Designing a minibinder for ribosomal protein uS10m

The surface covered by this 66-residue minibinder is an exposed β-strand of the target, together with a neighboring helix and both ends of the chain. The target is small ribosomal subunit protein uS10m from Rhabditomorpha. All structures and outcomes here are computed predictions, and none has been measured.

Target sequence: MMPDKLFRSIELEYRGHDPAVLKSYTKFLNSVCSHLNLTKGRFKILPYVRWVQYALRSKFVHKKYKLHYETRTYIRRFEVLNLTGSTASTFLEYIERNIPEGVGMRVGYVEMQPLPPTITSKQ

Starting binder: DDELEIKYYIEIYVKKDKNGERRYRLLRVRRYILSNGEELEEESEYFSSDSLKEILEKLEELINEN

Here is the predicted structure of the unmutated complex.
């Protein structure tokens, strides 16, 4: 059970090879936020990551050519603001169960603390 | 005013070769931010599990570690 601490934000970064799947999951996240009365923060569609693999094929005297295969990893970032620990735990469990096949996800909890005035001279 | 930024990341991986089982990694990143906006130090700590419950229990421990 998460402590009932207020997090400044929860950052969701999800990645997949099918942008339509990410779009659908974004709709799901918006729906969850609406049902739980959560305040949304920034939403970003980040540049995809491209990986290219070449396959060499030579078959005829006048043709040497490369076949290449491109893999794209699309990335979206969705932010939710001002969650308590209990609400954040409920939110995480619900969204985790609904992560589409082929999608990877990173959930970030952000907390800011003031540093106490230092009493020591360790610098 | 100097601040400590603490980020807790839960990374969720679906294992291809294990019937779609999930693997989780918990990451704590602490970053010291000076009043002038300069960042001086970053510390990272990792914990891995196949159980979301274990990850959440560890997260609770880390949050209460102050």
């Amino acid at each position: 059970m998460m402590p009932d601490k207020l997090f400044r934000s929860i950052e969701l970064e999800y990645r997949g090879h099918d942008p339509a799947v990410l779009k659908s999951y974004t709709k799901f996240l918006n729906s969850v936020c609406s049902h739980l009365n959560l305040t949304k923060g920034r939403f970003k569609i980040l540049p995809y990551v491209r990986w290219v693999q070449y396959a060499l094929r030579s078959k005829f005297v006048h043709k040497k050519y490369k076949l290449h295969y491109e893999t794209r990893t699309y990335i979206r970032r969705f932010e939710v603001l001002n969650l308590t620990g209990s609400t954040a735990s409920t939110f995480l469990e619900y969204i985790e169960r609904n992560i589409p096949e082929g999608v990877g996800m990173r959930v970030g909890y952000v907390e800011m603390q003031p540093l106490p005035p230092t009493i020591t001279s360790k610098q | 005013d100097d601040e400590l930024e603490i980020k807790y990341y839960i990374e969720i991986y679906v294992k291809k070769d294990k019937n779609g089982e999930r693997r989780y990694r918990l990451l704590r990143v602490r970053r010291y931010i000076l009043s002038n906006g300069e960042e001086l130090e970053e510390e990272s700590e990792y914990f891995s599990s196949d159980s979301l419950k274990e990850i959440l229990e560890k997260l609770e421990e880390l949050i209460n570690e102050n």

The binder's first strand pairs with the target's strand through backbone hydrogen bonds, while its helix lies near the target's N-terminus. Each mutant is made from the running best and compared with it. Residues belong to the binder unless marked as the target's.

1. What do D2I, K7P and L27Y do together? Result: The modelled interface deteriorates, and no reliable pose emerges. Asp2 originally hydrogen-bonds through its backbone to target Leu115, Lys7 rests on target Val110, and Leu27 has no lasting contact. Proline lacks an amide hydrogen and may distort the pairing strand, though its effect is not isolated.

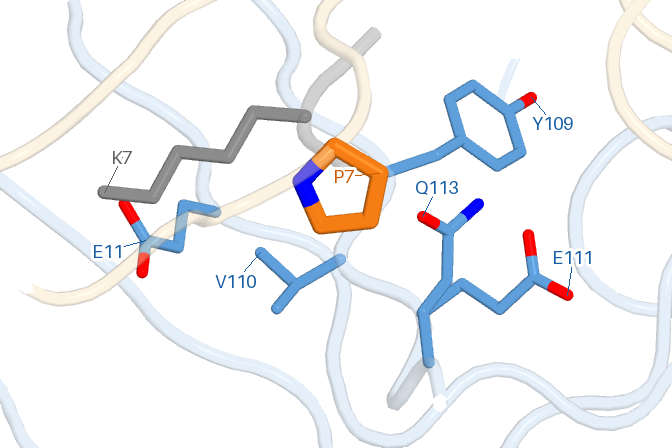
K7P near target Glu11 and Val110, with the old side chain gray, the new one orange and target residues blue. Only one of the repeated predictions is pictured each time, with dashes for its possible hydrogen bonds; a bond that most other predictions lack is treated as absent in the text.

2. How does a mutant with L4K and I6N fare? Result: Predicted affinity decreases, and the binder's placement becomes uncertain. In the starting strand, Leu4 lies against target Leu115 and Ile6 against target Gln113. Polar replacements probably weaken this packing, and asparagine also suits strands poorly.

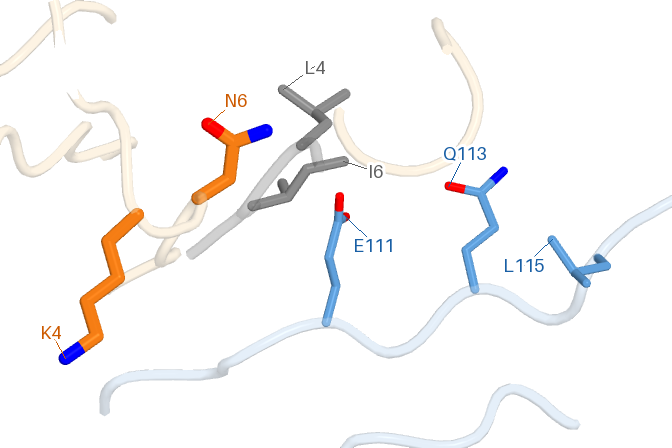
I6N and L4K beside target Glu111, Gln113 and Leu115.

3. What follows from Y8F with E60S? Result: The mutant underperforms in silico, without a dependable pose. Tyr8 in the strand packs against target Tyr109, and Glu60 in the helix hydrogen-bonds to the backbone of target Met1. Losing either the hydroxyl or the longer side chain's reach could be responsible.

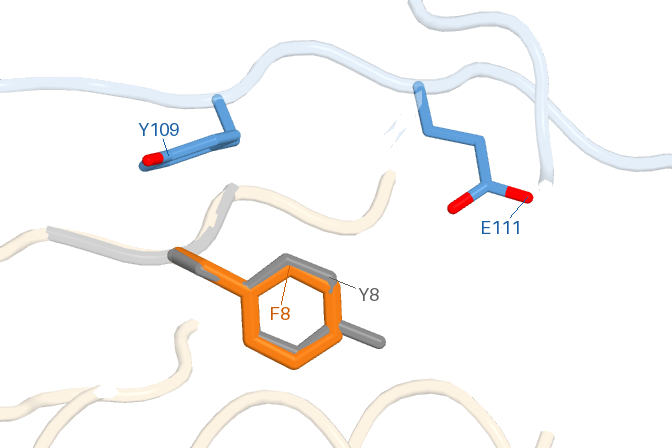
Y8F beside target Tyr109 and Glu111.

4. What happens with L4A, I10T and L56F? Result: The combination is predicted to impair binding, and its position is unresolved. Leu4 and Ile10 normally cover target Leu115 and Tyr109, while Leu56 only grazes the target's helix. The strand changes remove hydrophobic surface and phenylalanine may crowd the helix, but these effects cannot be separated.

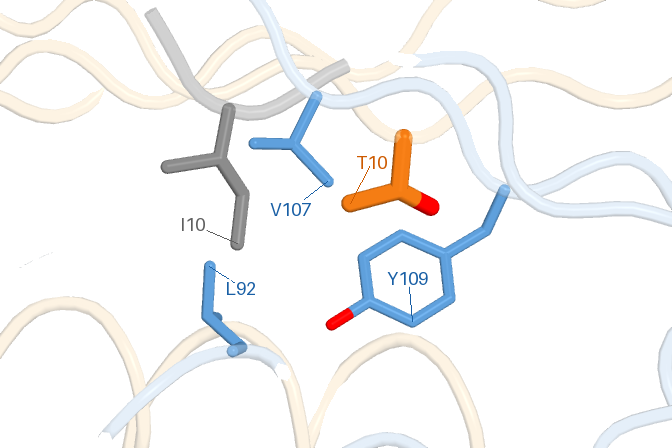
I10T, laid onto the earlier design's pose, near target Leu92, Val107 and Tyr109.

5. How are I6H and I12Y received? Result: They are disfavored by the calculation, which finds no trustworthy pose. Both isoleucines belong to the pairing strand, and Ile12 also fits against target Glu96 and Ile99. Rigid rings may fit these places less well than branched aliphatic groups.

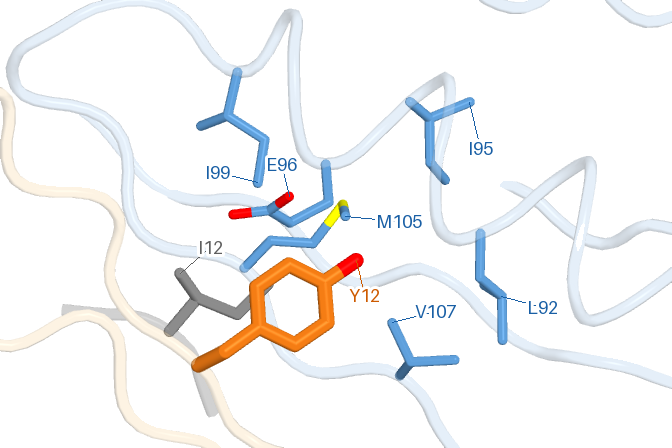
I12Y among target Leu92, Glu96, Ile99 and Met105.

6. What does S48I do? Result: The modelled interface improves, and this becomes the running best. Position 48, in the fourth strand, has no consistent target contact before or after, and Leu52 loses its packing on target Glu96. The contacts do not explain the gain, although isoleucine may stabilize the binder's own sheet.

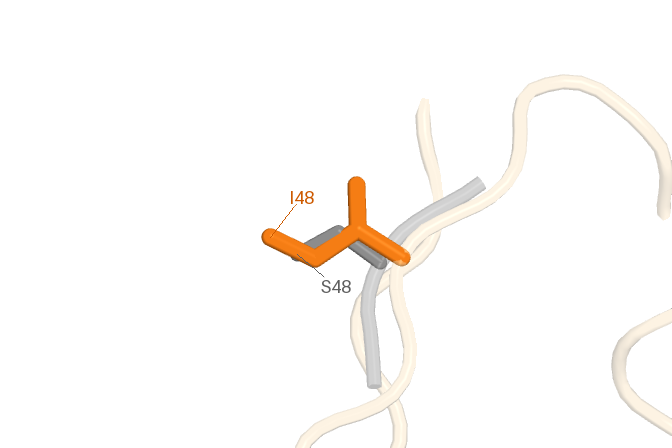
S48I, with no target residue close enough to draw.

7. What comes of L56V with I63P? Result: Predicted affinity decreases sharply, and no pose can be assigned with confidence. Leu56 only brushes the target, but Ile63 sits against target Lys5 and Phe7. Proline probably disrupts the helix end that makes these contacts, though valine may contribute.

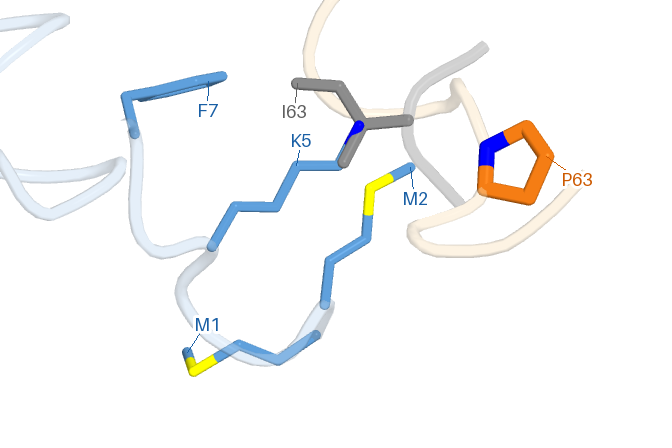
I63P near target Met2, Lys5 and Phe7.

8. How does I63M fare alone? Result: It underperforms in silico. Methionine keeps target Phe7, reaches target Met2 and Tyr109, and forms a backbone hydrogen bond to target Lys5. However, Asp2 loses its bond to target Leu115, and Leu4 its packing on target Gln113. The longer side chain may shift the binder at the strand's expense.

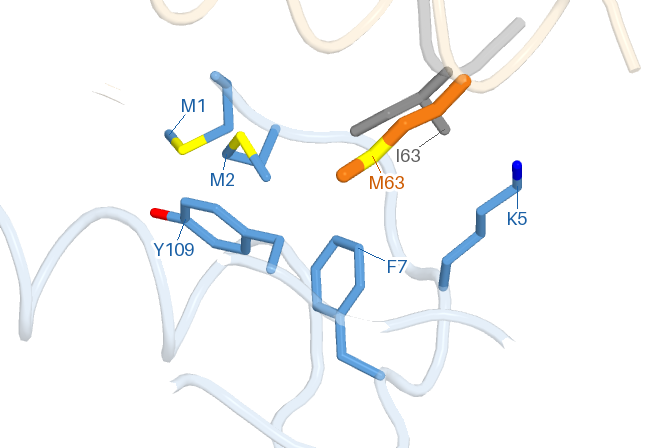
I63M beside target Met2, Lys5, Phe7 and Tyr109.

9. What is the effect of K7D? Result: The modelled interface deteriorates severely, leaving the pose in doubt. In the running best, Lys7 forms a salt bridge with target Glu11 and packs on target Val110. Aspartate likely turns attraction into repulsion, and it is also shorter and a poor strand former.

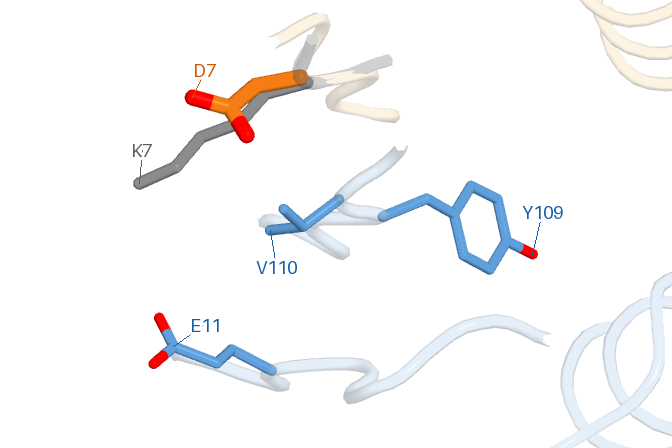
K7D near target Glu11, Tyr109 and Val110.

10. What do E3Y and E11D do together? Result: Predicted affinity increases greatly, and both are carried forward. In the first strand, Tyr3 takes over the packing on target Met112, where a ring plausibly suits the nonpolar surface better than glutamate. Asp11 keeps the salt bridge to target Arg106 but no longer packs against it. Neither change can be credited alone.

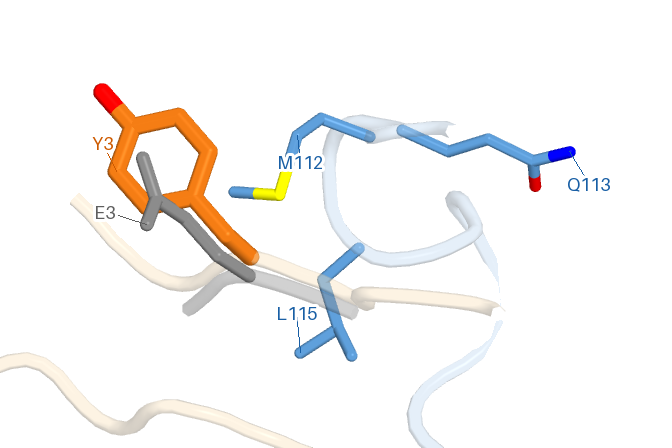
E3Y beside target Met112, Gln113 and Leu115.

11. What happens when the helix receives L52F, L59E and E60A? Result: The mutant is strongly disfavored by the calculation. Phe52 adds contact with target Leu92, but Glu59 gives up leucine's packing on target Met2 and Tyr109, and Ala60 loses target Met1 and Pro3. The Lys7 salt bridge also disappears. Placing a charge at a hydrophobic contact is one likely cost.

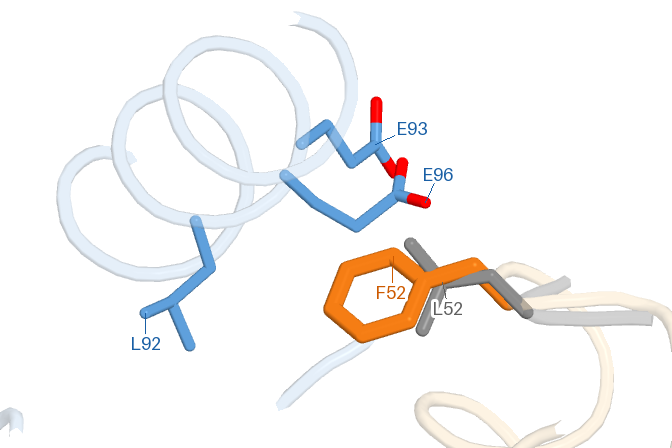
L52F against target Leu92, Glu93 and Glu96.

12. How does Y13E fare? Result: It is predicted to impair binding. Neither residue at this loop position holds a steady target contact. Val14 gains packing on target Ile99 and Arg22 a bond to the backbone of target Arg97, so the contacts leave the decline unexplained.

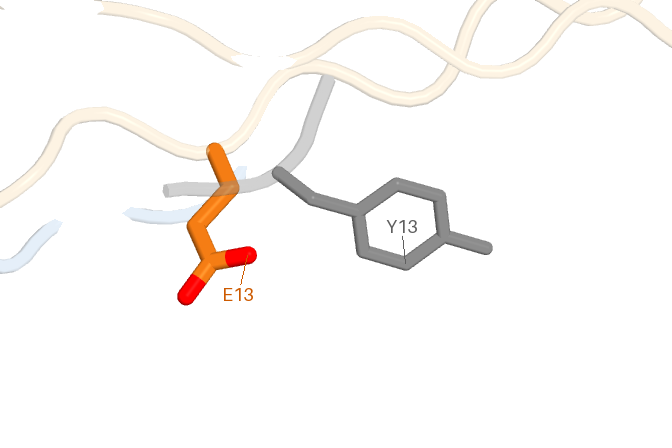
Y13E, with no target residue within drawing range.

13. What does I63V do? Result: Predicted affinity is essentially unchanged, and Ile63 stays. Valine keeps the packing on target Lys5 and Phe7, although Leu52 slips off target Glu96. Taken with the methionine mutant, this suggests that a compact, branched side chain is enough here.

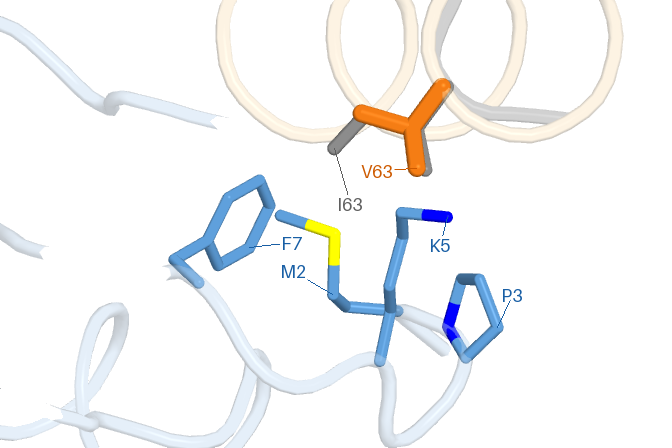
I63V near target Met2, Lys5 and Phe7.

14. What follows from L34F? Result: The mutant outperforms the running best in silico and replaces it. Leu34, in the second strand, has no regular target contact, whereas phenylalanine reaches target Leu115, Ile119 and Ser121. Covering this partly hydrophobic tail apparently outweighs losing the Asp2 backbone bond to target Leu115.

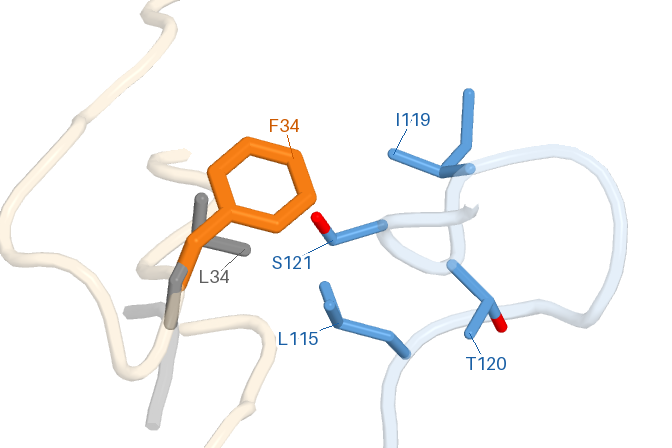
L34F beside target Leu115, Ile119, Thr120 and Ser121.

15. How do V14P, L27F and R28V fare together? Result: They are predicted to improve binding, and all are kept. Val14 hardly meets the target, but Pro14 nestles against target Gly102, Val103 and Gly104. Phe27 turns a glancing contact with target Arg106 into packing, and Glu5 gains a salt bridge to target Arg8. Position 28 stays off the interface. Proline may suit this loop beyond the paired strand, but the credit cannot be divided.

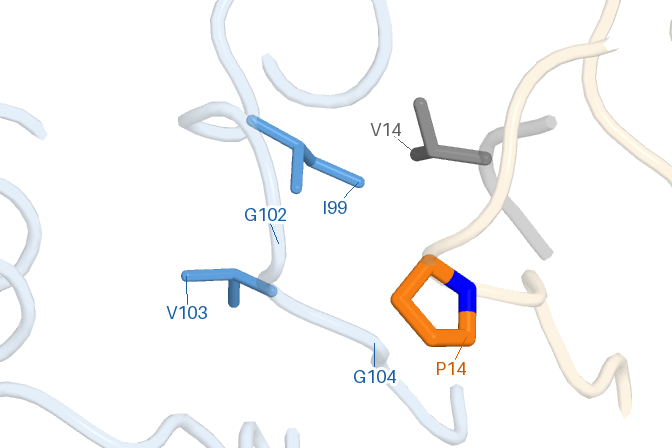
V14P near target Ile99, Gly102, Val103 and Gly104.

16. What comes of L4F with D11W? Result: The modelled interface deteriorates markedly. Phe4 retains target Gln113 and adds target Leu115. Trp11 packs on target Arg15, Met105 and Arg106, but the salt bridge to that last residue vanishes, as does Phe27's contact with it. Extra bulk seems a poor trade for the charge pair, although Phe4 may share the blame.

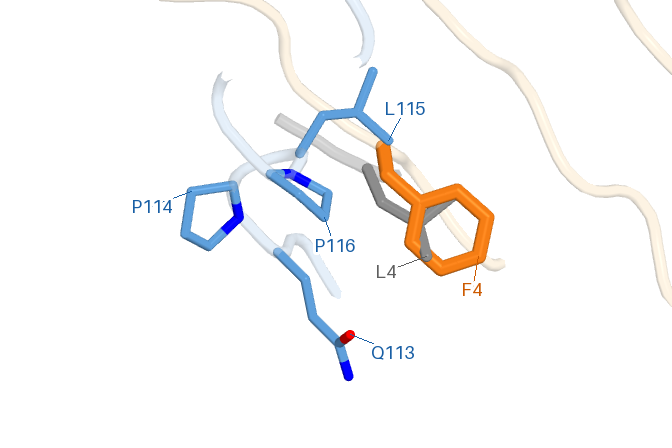
L4F beside target Gln113, Pro114, Leu115 and Pro116.

17. What is the effect of I12M? Result: Predicted affinity holds about level, so Ile12 remains. Methionine preserves the backbone bond to target Met105 and extends the packing to target Leu92 and Val107, while Glu5 loses its salt bridge. This pocket appears to accept a flexible hydrophobic chain without rewarding it.

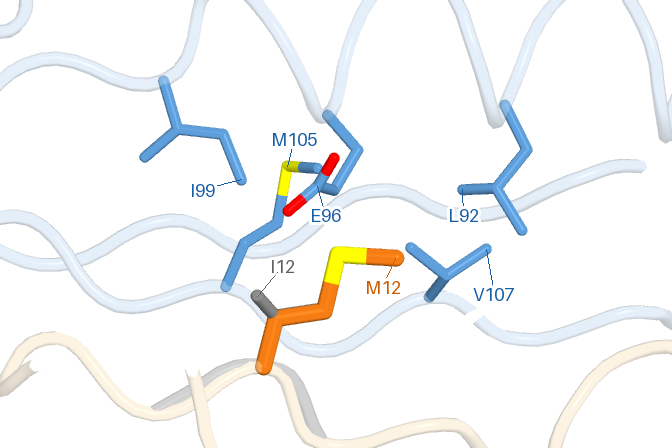
I12M among target Leu92, Glu96, Ile99, Met105 and Val107.

18. What happens with I12P and L59I? Result: The mutant underperforms badly in silico. Pro12 loses the backbone bond to target Met105 and the packing on target Glu96 and Ile99. In the helix, Ile59 fails to keep leucine's contact with target Tyr109. Broken strand pairing is a likely cause, though either loss could matter.

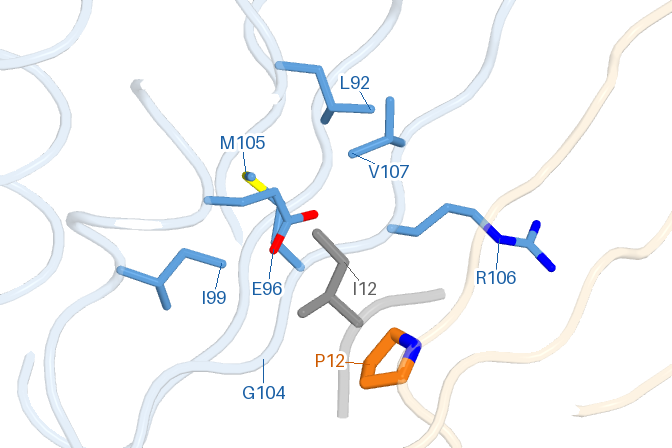
I12P near target Glu96, Ile99, Gly104 and Met105.

19. What do Y3E, P14V and F34L, all returns to starting residues, do? Result: Predicted affinity decreases, and the running best stands. Glu3 still touches target Met112, but Val14 trades the target's Gly102 to Gly104 stretch for target Ile99, and Leu34 merely skims target Leu115. This agrees with the isolated gain from Phe34, without settling the other positions' shares.

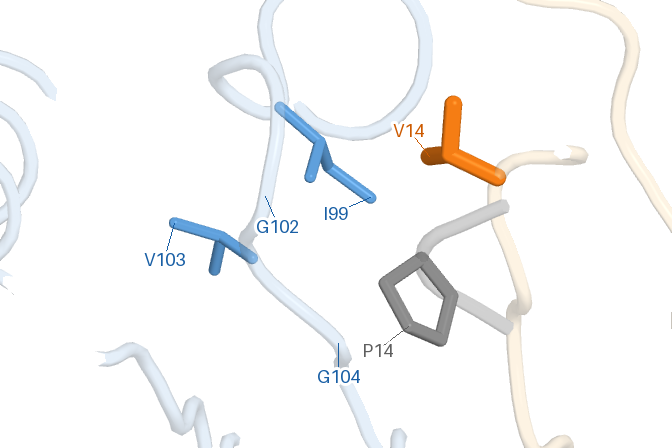
P14V near target Ile99, Gly102, Val103 and Gly104.

The overall best is mutant 15, carrying E3Y, E11D, V14P, L27F, R28V, L34F and S48I. The calculation favors it strongly over the start, and its interface is confidently predicted.

Final binder: DDYLEIKYYIDIYPKKDKNGERRYRLFVVRRYIFSNGEELEEESEYFISDSLKEILEKLEELINEN

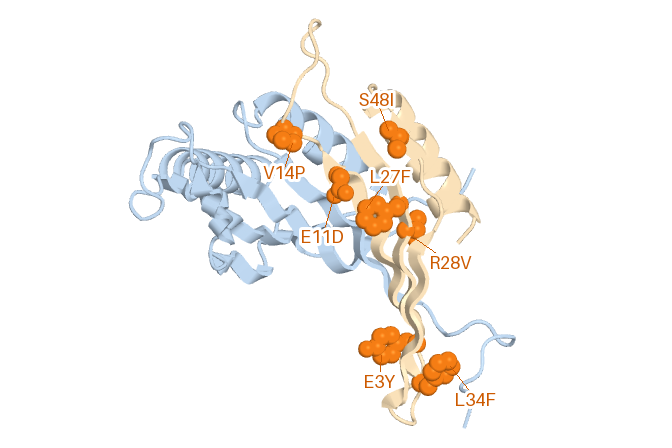
The final complex, with the target pale blue, the binder pale orange and side chains that differ from the start as orange spheres.

What does this target want? Above all, the predictions favor an intact strand, with binder positions 4, 6, 8, 10 and 12 pairing with target Gln113, Glu111, Tyr109, Val107 and Met105. Favored designs keep aliphatic side chains there, apart from Tyr8, and either isoleucine or methionine serves at 12. On the strand's other face, they have a positive residue at 7 for target Glu11 and a negative one at 11 for target Arg106.

Around this strand, the predictions favor an aromatic ring at 34 against the target's tail, leucine at 59 against target Tyr109, and isoleucine or valine at 63 against target Phe7. Tyr3, Pro14 and Phe27 are supported only in combinations, and Ile48 helps without an evident contact.

The calculation disfavors aspartate at 7, glutamate at 13 and methionine at 63. Combined changes also argue against proline within the pairing strand or helix, and against polar replacements at hydrophobic contacts. Added bulk is not favored when it costs a backbone bond or salt bridge unless, as with Phe34, it appears to cover enough new surface in return.